# Substitutions in a minibinder directed at a bacterial ASCH domain

Target, a bacterial ASCH domain-containing protein: MKKIVVRFRAINKDTFRAIHDGVKTVETRAATSKYKSILAGDILVFVCGADRFERMIECVQYFADIPAMLAVISIERIMPGLKTLAEAEKVYHSFPGYKEKIKQFGIVAFELASI

Starting design, a 91-residue minibinder: MSKKKREAYISIFLYILKEKYGYTVEDLLNPSPEFKKNYDRLLSDALERAWALEDEAKKKGIKRPPFDDEEFEEALNSYPPLQKLLKELKQ

Backbone model:
Amino acid sequence: MKKIVVRFRAINKDTFRAIHDGVKTVETRAATSKYKSILAGDILVFVCGADRFERMIECVQYFADIPAMLAVISIERIMPGLKTLAEAEKVYHSFPGYKEKIKQFGIVAFELASI
Amino acid sequence: MSKKKREAYISIFLYILKEKYGYTVEDLLNPSPEFKKNYDRLLSDALERAWALEDEAKKKGIKRPPFDDEEFEEALNSYPPLQKLLKELKQ
């Protein structure tokens, strides 16, 4: 059982709170080496400023790209309040280097255990 | 990641190490149990400072590459004075 720390900027505190409140139930990352070693039963430690909490990973899924992931996992579980592939792609591509990282590595989705 | 960005991450880390926590390079080379327990918080504080510096530059119209959590860890994993600490944290 491993603990992996994921840190959020203050500007992304709404996403952090959505995870904390159980509204966002799937966390996603470009499937770089840091995230490829993560298994079901491992723990994500979410940090934003002075706030932190843990969630156990219930399921790990890999996808080649954003369309493949959203064909399987509802966008509301990943990005509450968004409704379309185009909106999701805009958010992912707004992160520095993420379009290229996703193209190179794909996406890993971590389904989080319920509160 | 560019050499300049790697150096910026390391510089920010060393700033927080010294100015907020009062540690020295000796503490990296011979890490105490207390230092190991503080490392995660220290890293989080350093990343918060990196983001604050990024925001400050943006307000002044200065273009700088954005900082991110995974890159920060990558930069520190490559920093030789941290190698002993990082080995001990993996146990």

The target site is rich in positive charge, with Arg7, Arg29 and Arg52 on strands, Arg9 in a loop, and Lys34 and Lys101 on helices. Loop residues Ala10, Thr32, Gly49, Ala50, Pro96 and Gly97 offer uncharged surface. The binder approaches with helices 3 and 4 and the loop between them.

All structures and effects on binding reported here come from computation rather than experiment. Each candidate carries substitutions in the binder and is compared with the working design, the best so far.

## Helices 3 and 4 around target Arg7

The first candidate combines Asp40Glu, Arg41Lys and Asp69Glu. Asp40 forms salt bridges with target Arg7 and Arg52, Arg41 has no steady contact, and Asp69 holds Arg7 by a salt bridge, packing and a backbone hydrogen bond. The combination is predicted to destabilize the complex. Glu69 preserves those contacts, but Glu40 bridges only to Arg7, and binder Leu43 stops packing on that arginine. These losses may explain the decline.

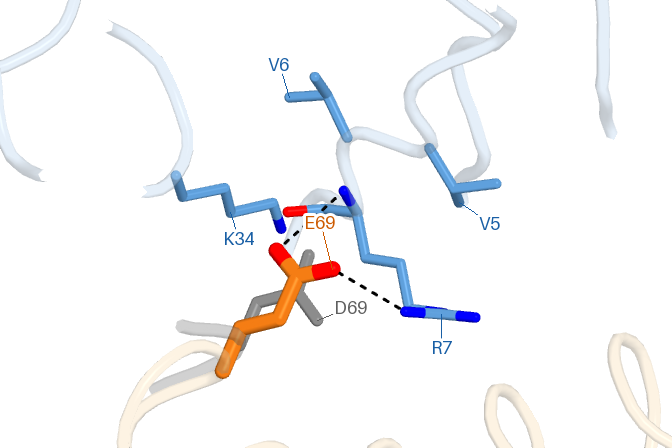
Asp69Glu near target Arg7 and Lys34, with the old side chain gray, the new one orange and target residues blue. Each close-up shows one of several predicted models, with close polar atoms joined by dashes; the description keeps to bonds found in a majority of the models.

The next candidate joins Asp40Glu and Arg41Lys to Ala8Glu, at a helix 1 position with no steady target contact. Predicted stability is essentially unchanged, and the starting design stays. Glu40 again bridges to target Arg7 without Arg52, and now packs on Val5, so losing the Arg52 bridge need not be costly.

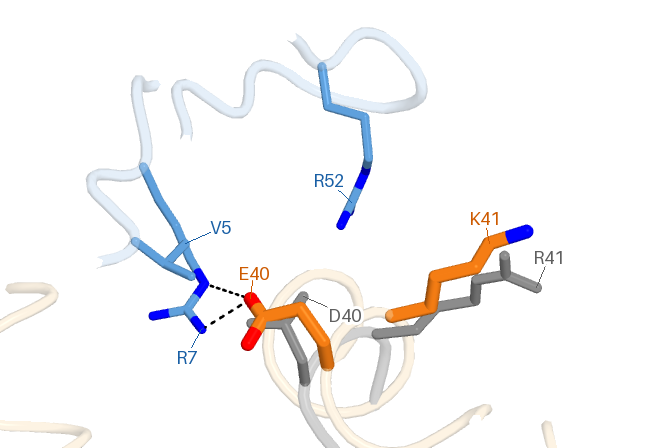
Asp40Glu and Arg41Lys with target Val5, Arg7 and Arg52.

Asp68Asn, Asp69Val and Glu70Pro alter consecutive acids. Asp68 grazes target Lys101 and Asp69 holds Arg7, while Glu70 hydrogen-bonds to Thr32, packs on Thr32 and Lys34, and bridges to Lys101. Strong destabilization is predicted, with no reliable binding arrangement. Removing so much negative charge opposite a basic surface is a likely cause, and proline may also disturb helix 4.

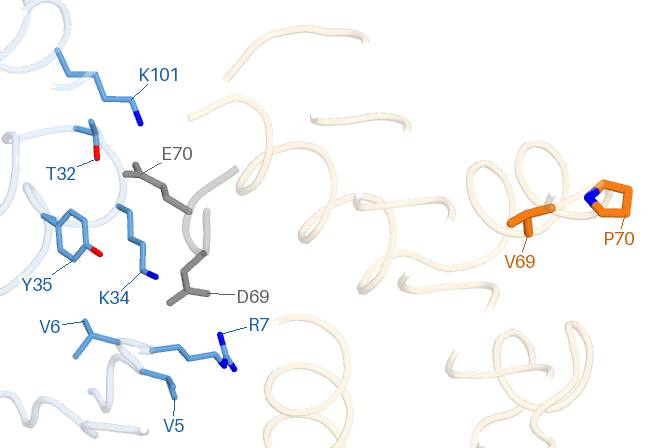
Asp69Val and Glu70Pro overlaid on the earlier pose, near target Arg7, Thr32, Lys34 and Lys101.

Another candidate brings together Asn30Lys, Asp40Glu and Leu47Tyr. Asn30 lies in a loop without steady target contact, whereas Asp40 and Leu47 both engage target Arg7. This set is predicted to stabilize the complex and becomes the working design. Glu40 bridges to Arg7 and Tyr47 packs on it, as suits an aromatic ring beside a flat guanidinium group.

The binder also shifts: its Ser44 and Glu48 gain hydrogen bonds to the backbone of target Gly49 and Ala10, respectively. Binder Glu54 loses its bridge to Arg9, Pro66 leaves Pro96, and Asp69 loses its backbone bond to Arg7. The new fit may underlie the gain, but no single substitution can be credited.

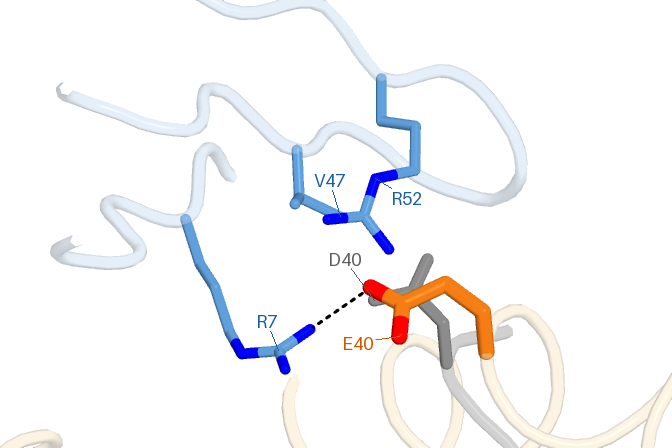
Asp40Glu near target Arg7, Val47 and Arg52, with the earlier binder overlaid on the new pose.

## The Arg9 side and the binder's periphery

Trp51Phe is paired with Asp68Ser. Trp51 packs on target Arg7, Phe8 and Arg9, and Asp68 now forms a salt bridge with Lys101. The pair is predicted to destabilize the complex severely, and the binder's placement becomes uncertain. A smaller ring and a missing charge could both contribute.

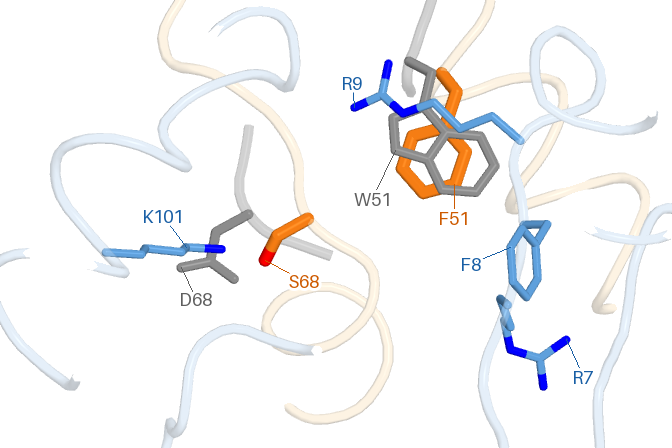
Trp51Phe and Asp68Ser with target Arg7, Phe8, Arg9 and Lys101.

Asp45Phe, Asp55Glu and Ala75Glu come next. Of the original residues, only Asp55 steadily contacts the target, through a salt bridge to Arg9. The prediction is a much less stable complex with no dependable pose. Glutamate's extra length may misplace the charge, although the other substitutions could equally be responsible.

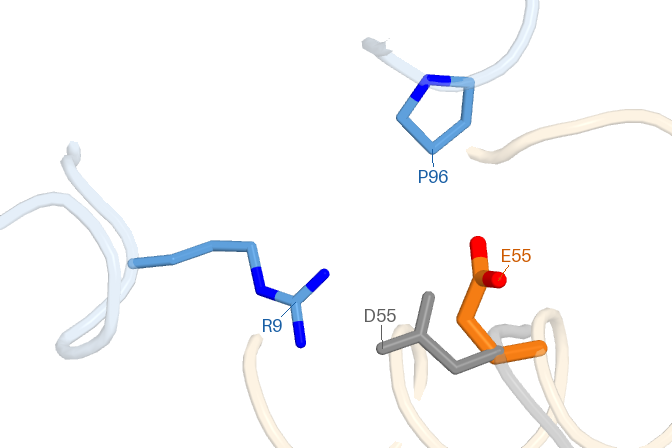
Asp55Glu overlaid on the earlier pose, beside target Arg9 and Pro96.

Ala8Glu is then tested alone, at the helix 1 position that lacks steady target contact. It is predicted to stabilize the complex and is carried forward. Glu8 makes no steady contact either, but binder Pro66 gains packing on target Pro96 and Gly97. The effect appears indirect, perhaps reflecting a more negative binder facing a positive site.

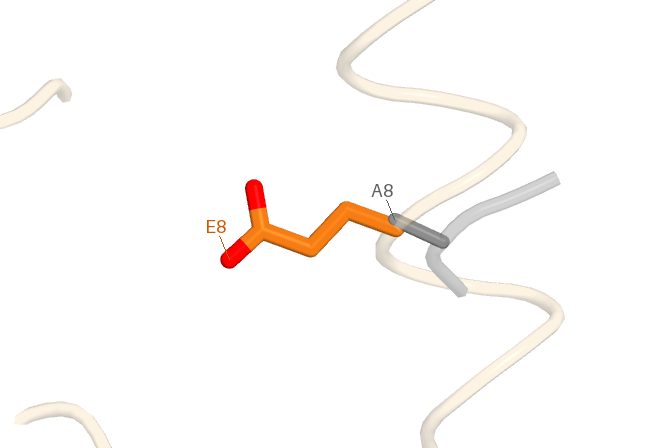
Ala8Glu, with no target residue close enough to be drawn.

Arg41Val is combined with Asp69Glu. In the current pose, Arg41 packs on target Ala50, and Asp69 only brushes Arg29 and Lys101. Stabilization is predicted, and both substitutions enter the working design. Val41 keeps the Ala50 packing, Glu69 lightly touches Arg7 and Arg29, and binder Glu40 loses its Arg7 bridge. Shedding a positive charge near the target's arginines may help, but the contacts offer no clear explanation. Glu69 also appeared in the less favorable first candidate, so its own value is unresolved.

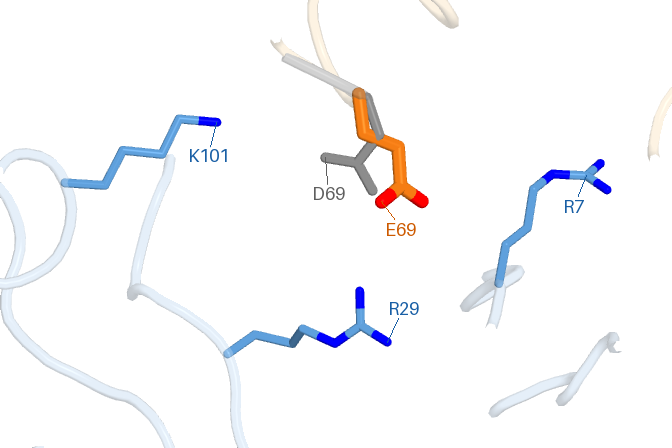
Asp69Glu with target Arg7, Arg29 and Lys101.

## The middle of helix 3 and flanking contacts

Glu48Gln replaces a residue that packs on target Arg9 and Ala10 and hydrogen-bonds to the Ala10 backbone. This single change is predicted to destabilize the complex greatly. Gln48 bonds to the backbone of Phe8 and Ala10 but loses the packing, while binder Glu54 loses contact with target Pro96, and Pro66 with Gly97. Because the two side chains are nearly the same size, negative charge near Arg9 probably matters.

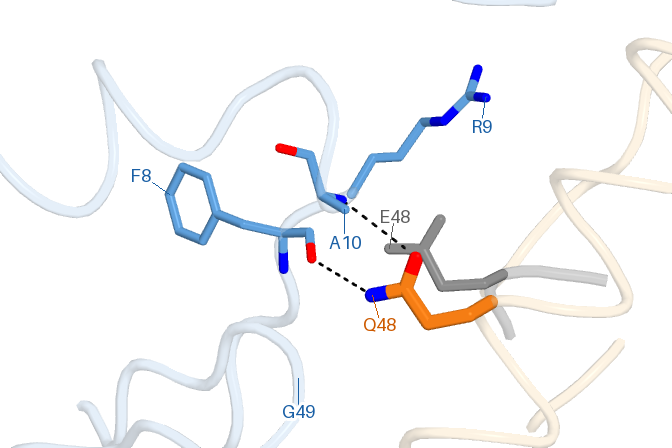
Glu48Gln with target Phe8, Arg9, Ala10 and Gly49.

Trp51Phe, now alone, shrinks the ring lying against target Arg7, Phe8 and Arg9. The complex is predicted to lose stability. Phe51 packs on Arg9 and Pro96 instead, and binder Glu40 regains its Arg7 bridge. Phenylalanine seems too small to cover the stretch that tryptophan spans.

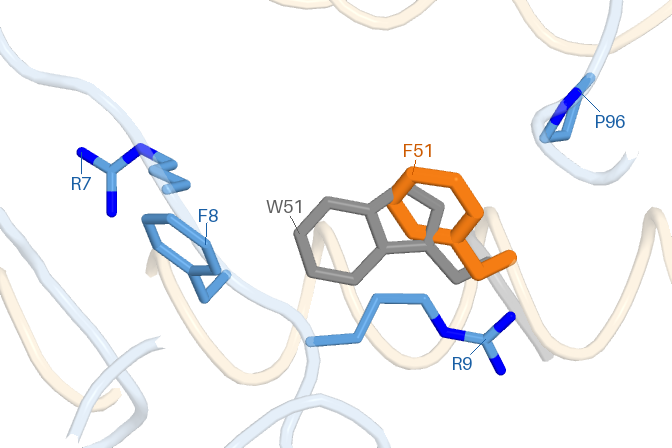
Trp51Phe with target Arg7, Phe8, Arg9 and Pro96.

The following candidate carries Glu40Asp, Phe67Glu and Glu73Asp. Glu40 bridges to target Arg52, Phe67 skims Pro96, and Glu73 bridges to Lys34. Together they are predicted to be strongly destabilizing. Asp40 bridges to both Arg7 and Arg52, and Glu67 still skims Pro96, but the shorter Asp73 hardly reaches Lys34. Binder Trp51 also loses Arg7 and Phe8, and Glu70 loses Lys101. Added negative charge apparently cannot make up for a poorer fit.

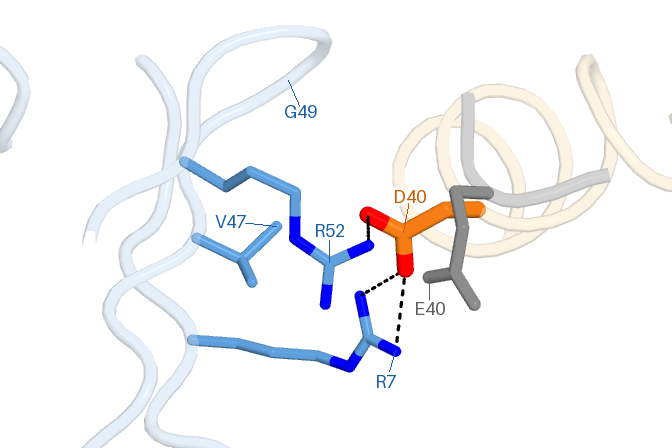
Glu40Asp with target Arg7, Val47, Gly49 and Arg52.

Glu48Ile puts a branched hydrophobic residue in place of the acid contacting target Arg9 and Ala10. A large drop in stability is predicted. Ile48 merely grazes Gly49, and packing disappears between binder Val41 and target Ala50, Ser44 and Gly49, and Trp51 and Arg7. Isoleucine supplies neither charge nor a side-chain hydrogen bond, which supports the need for an acid here.

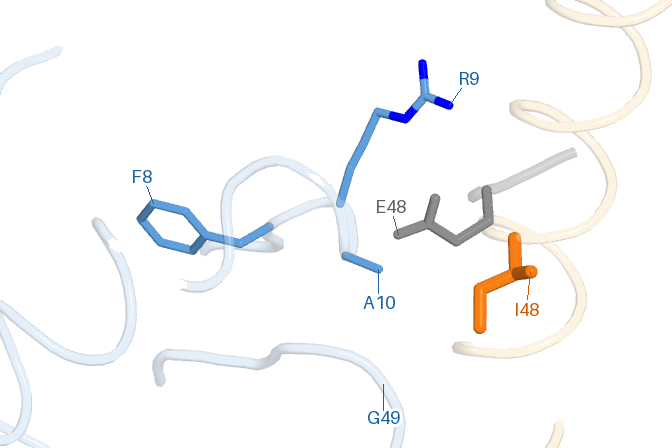
Glu48Ile with target Phe8, Arg9, Ala10 and Gly49.

Leu43Val and Glu70Thr shorten the residues contacting target Arg7 and the Thr32, Lys34 and Lys101 patch, respectively. They are predicted to destabilize the complex substantially. Val43 retains only a faint contact with Arg7, and Thr70 with Lys34. Binder Trp51 loses Arg7, and Pro66 loses Gly97. Both replacements probably lack reach, and threonine cannot form a salt bridge.

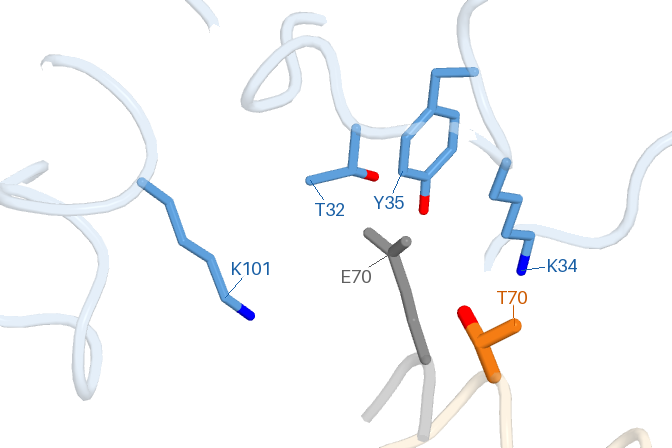
Glu70Thr with target Thr32, Lys34, Tyr35 and Lys101.

Tyr47Lys exchanges the ring packed on target Arg7 for a flexible, positive side chain. The model predicts severe destabilization and cannot place the binder reliably. Leucine and tyrosine both pack here, whereas lysine probably repels the arginine.

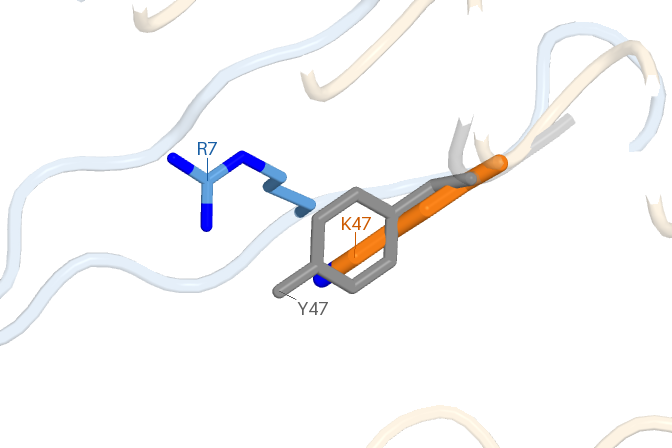
Tyr47Lys beside target Arg7.

## The connecting loop, helix 4 and neighboring positions

Phe67Leu and Glu73Ile replace a light contact with target Pro96 and the salt bridge to Lys34. The complex is predicted to be far less stable, and no trustworthy pose emerges. Isoleucine cannot pair with lysine, though Phe67 might also support the binder's own loop.

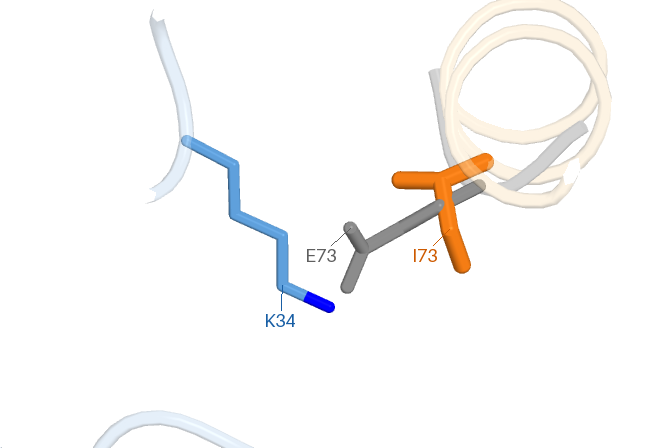
Glu73Ile beside target Lys34.

Ser44Asn, Glu48Gln and Glu73Ser are tested together. Ser44 packs on target Gly49 and bonds to its backbone, Glu48 contacts Arg9 and Ala10, and Glu73 bridges to Lys34. Marked destabilization is predicted. Asn44 keeps the Gly49 bond, bonds to Arg7 and packs on target Val47, but Gln48 bonds only to the Phe8 backbone and Ser73 has no steady partner. Binder Glu70 also loses Lys101, and Pro66 loses Gly97. Glu48Gln is costly by itself, so the effect of Asn44 remains unknown.

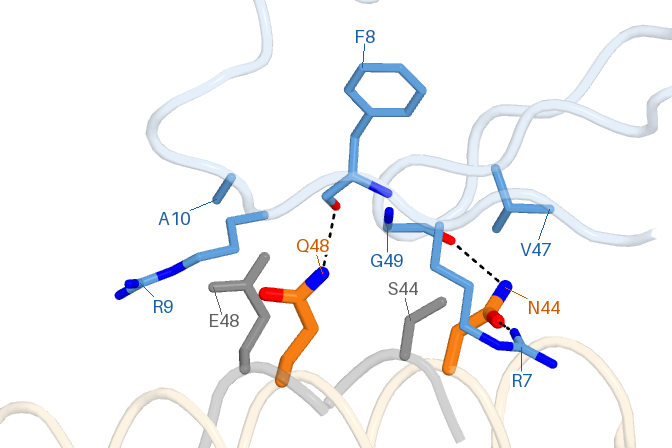
Ser44Asn and Glu48Gln with target Arg7, Phe8, Arg9, Ala10, Val47 and Gly49.

Phe67Trp and Glu69Gln alter light contacts, the former with target Pro96 and the latter with Arg7 and Arg29. This pair is predicted to destabilize the complex sharply. Trp67 packs on Pro96, Gln69 keeps its light contacts, and Glu40 regains Arg7. However, binder Pro66 loses Pro96 and Gly97, and Trp51 loses Arg7. The larger ring may displace Pro66, and neutralizing position 69 may weaken attraction to the arginines.

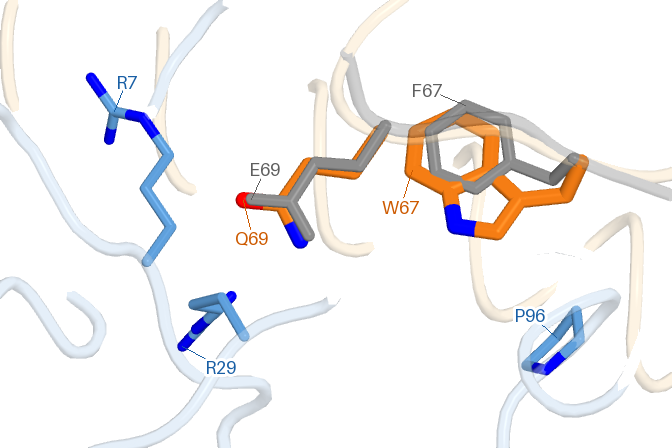
Phe67Trp and Glu69Gln with target Arg7, Arg29 and Pro96.

Trp51Tyr, Pro66Leu and Glu70Asp change the residues contacting target Arg7 through Arg9, Pro96 and Gly97, and the Thr32 patch, respectively. A large loss of stability is predicted. Tyr51 packs on Arg9 and Pro96, as phenylalanine does, Leu66 just brushes Gly97, and Asp70 keeps only the Thr32 hydrogen bond. Binder Glu40 trades target Arg52 for Arg7 and Val47. Each replacement appears to fit less well, but their costs cannot be separated.

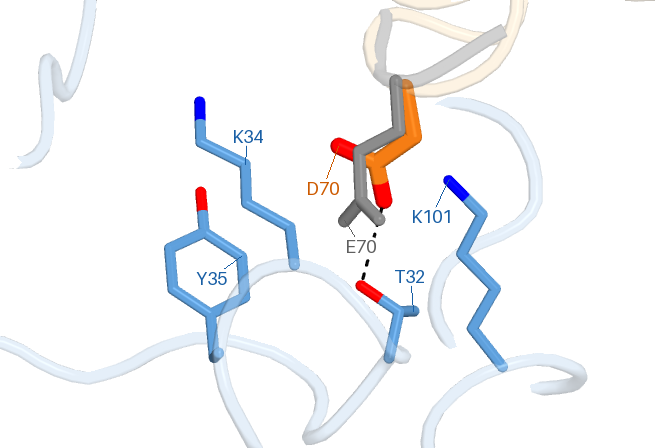
Glu70Asp with target Thr32, Lys34, Tyr35 and Lys101.

## The resulting interface

The best design carries Ala8Glu, Asn30Lys, Asp40Glu, Arg41Val, Leu47Tyr and Asp69Glu. Its interface is modelled with confidence, and its complex is predicted to be far more stable than the starting one.

Final sequence: MSKKKREEYISIFLYILKEKYGYTVEDLLKPSPEFKKNYEVLLSDAYERAWALEDEAKKKGIKRPPFDEEEFEEALNSYPPLQKLLKELKQ

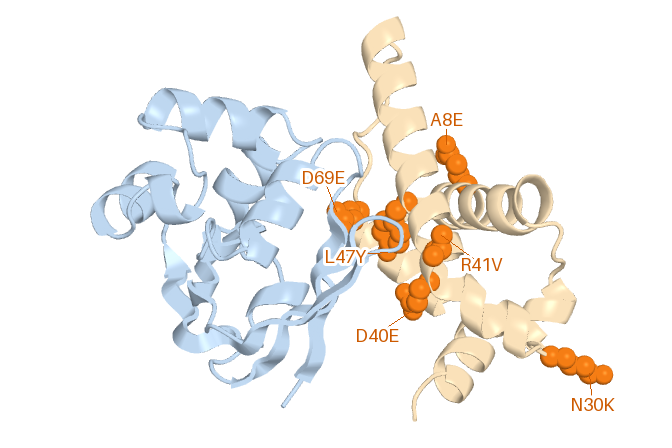
The final complex, with the target pale blue, the binder pale orange and side chains that differ from the start shown as orange spheres.

The predictions favor a binder that covers target Arg7 through Arg9 with large, uncharged side chains and surrounds them with well-placed acids. Single substitutions give the clearest evidence: position 48 favors glutamate over glutamine or isoleucine, position 51 favors tryptophan over phenylalanine, and position 47 favors tyrosine over lysine. Glu8 helps without a steady contact.

Support for the other positions comes from modelled contacts and combined substitutions. Binder Leu43 adds packing on target Arg7, while Val41, Ser44 and Pro66 fit against Ala50, Gly49 and the Pro96 loop, respectively. Among the acids, Glu40 pairs with target Arg52, Asp55 with Arg9, Asp68 and Glu70 with Lys101, and Glu73 with Lys34. The predictions argue against placing positive charge beside Arg7, shrinking the side chains that cover it, neutralizing the interface acids, or shortening the glutamates at positions 70 and 73.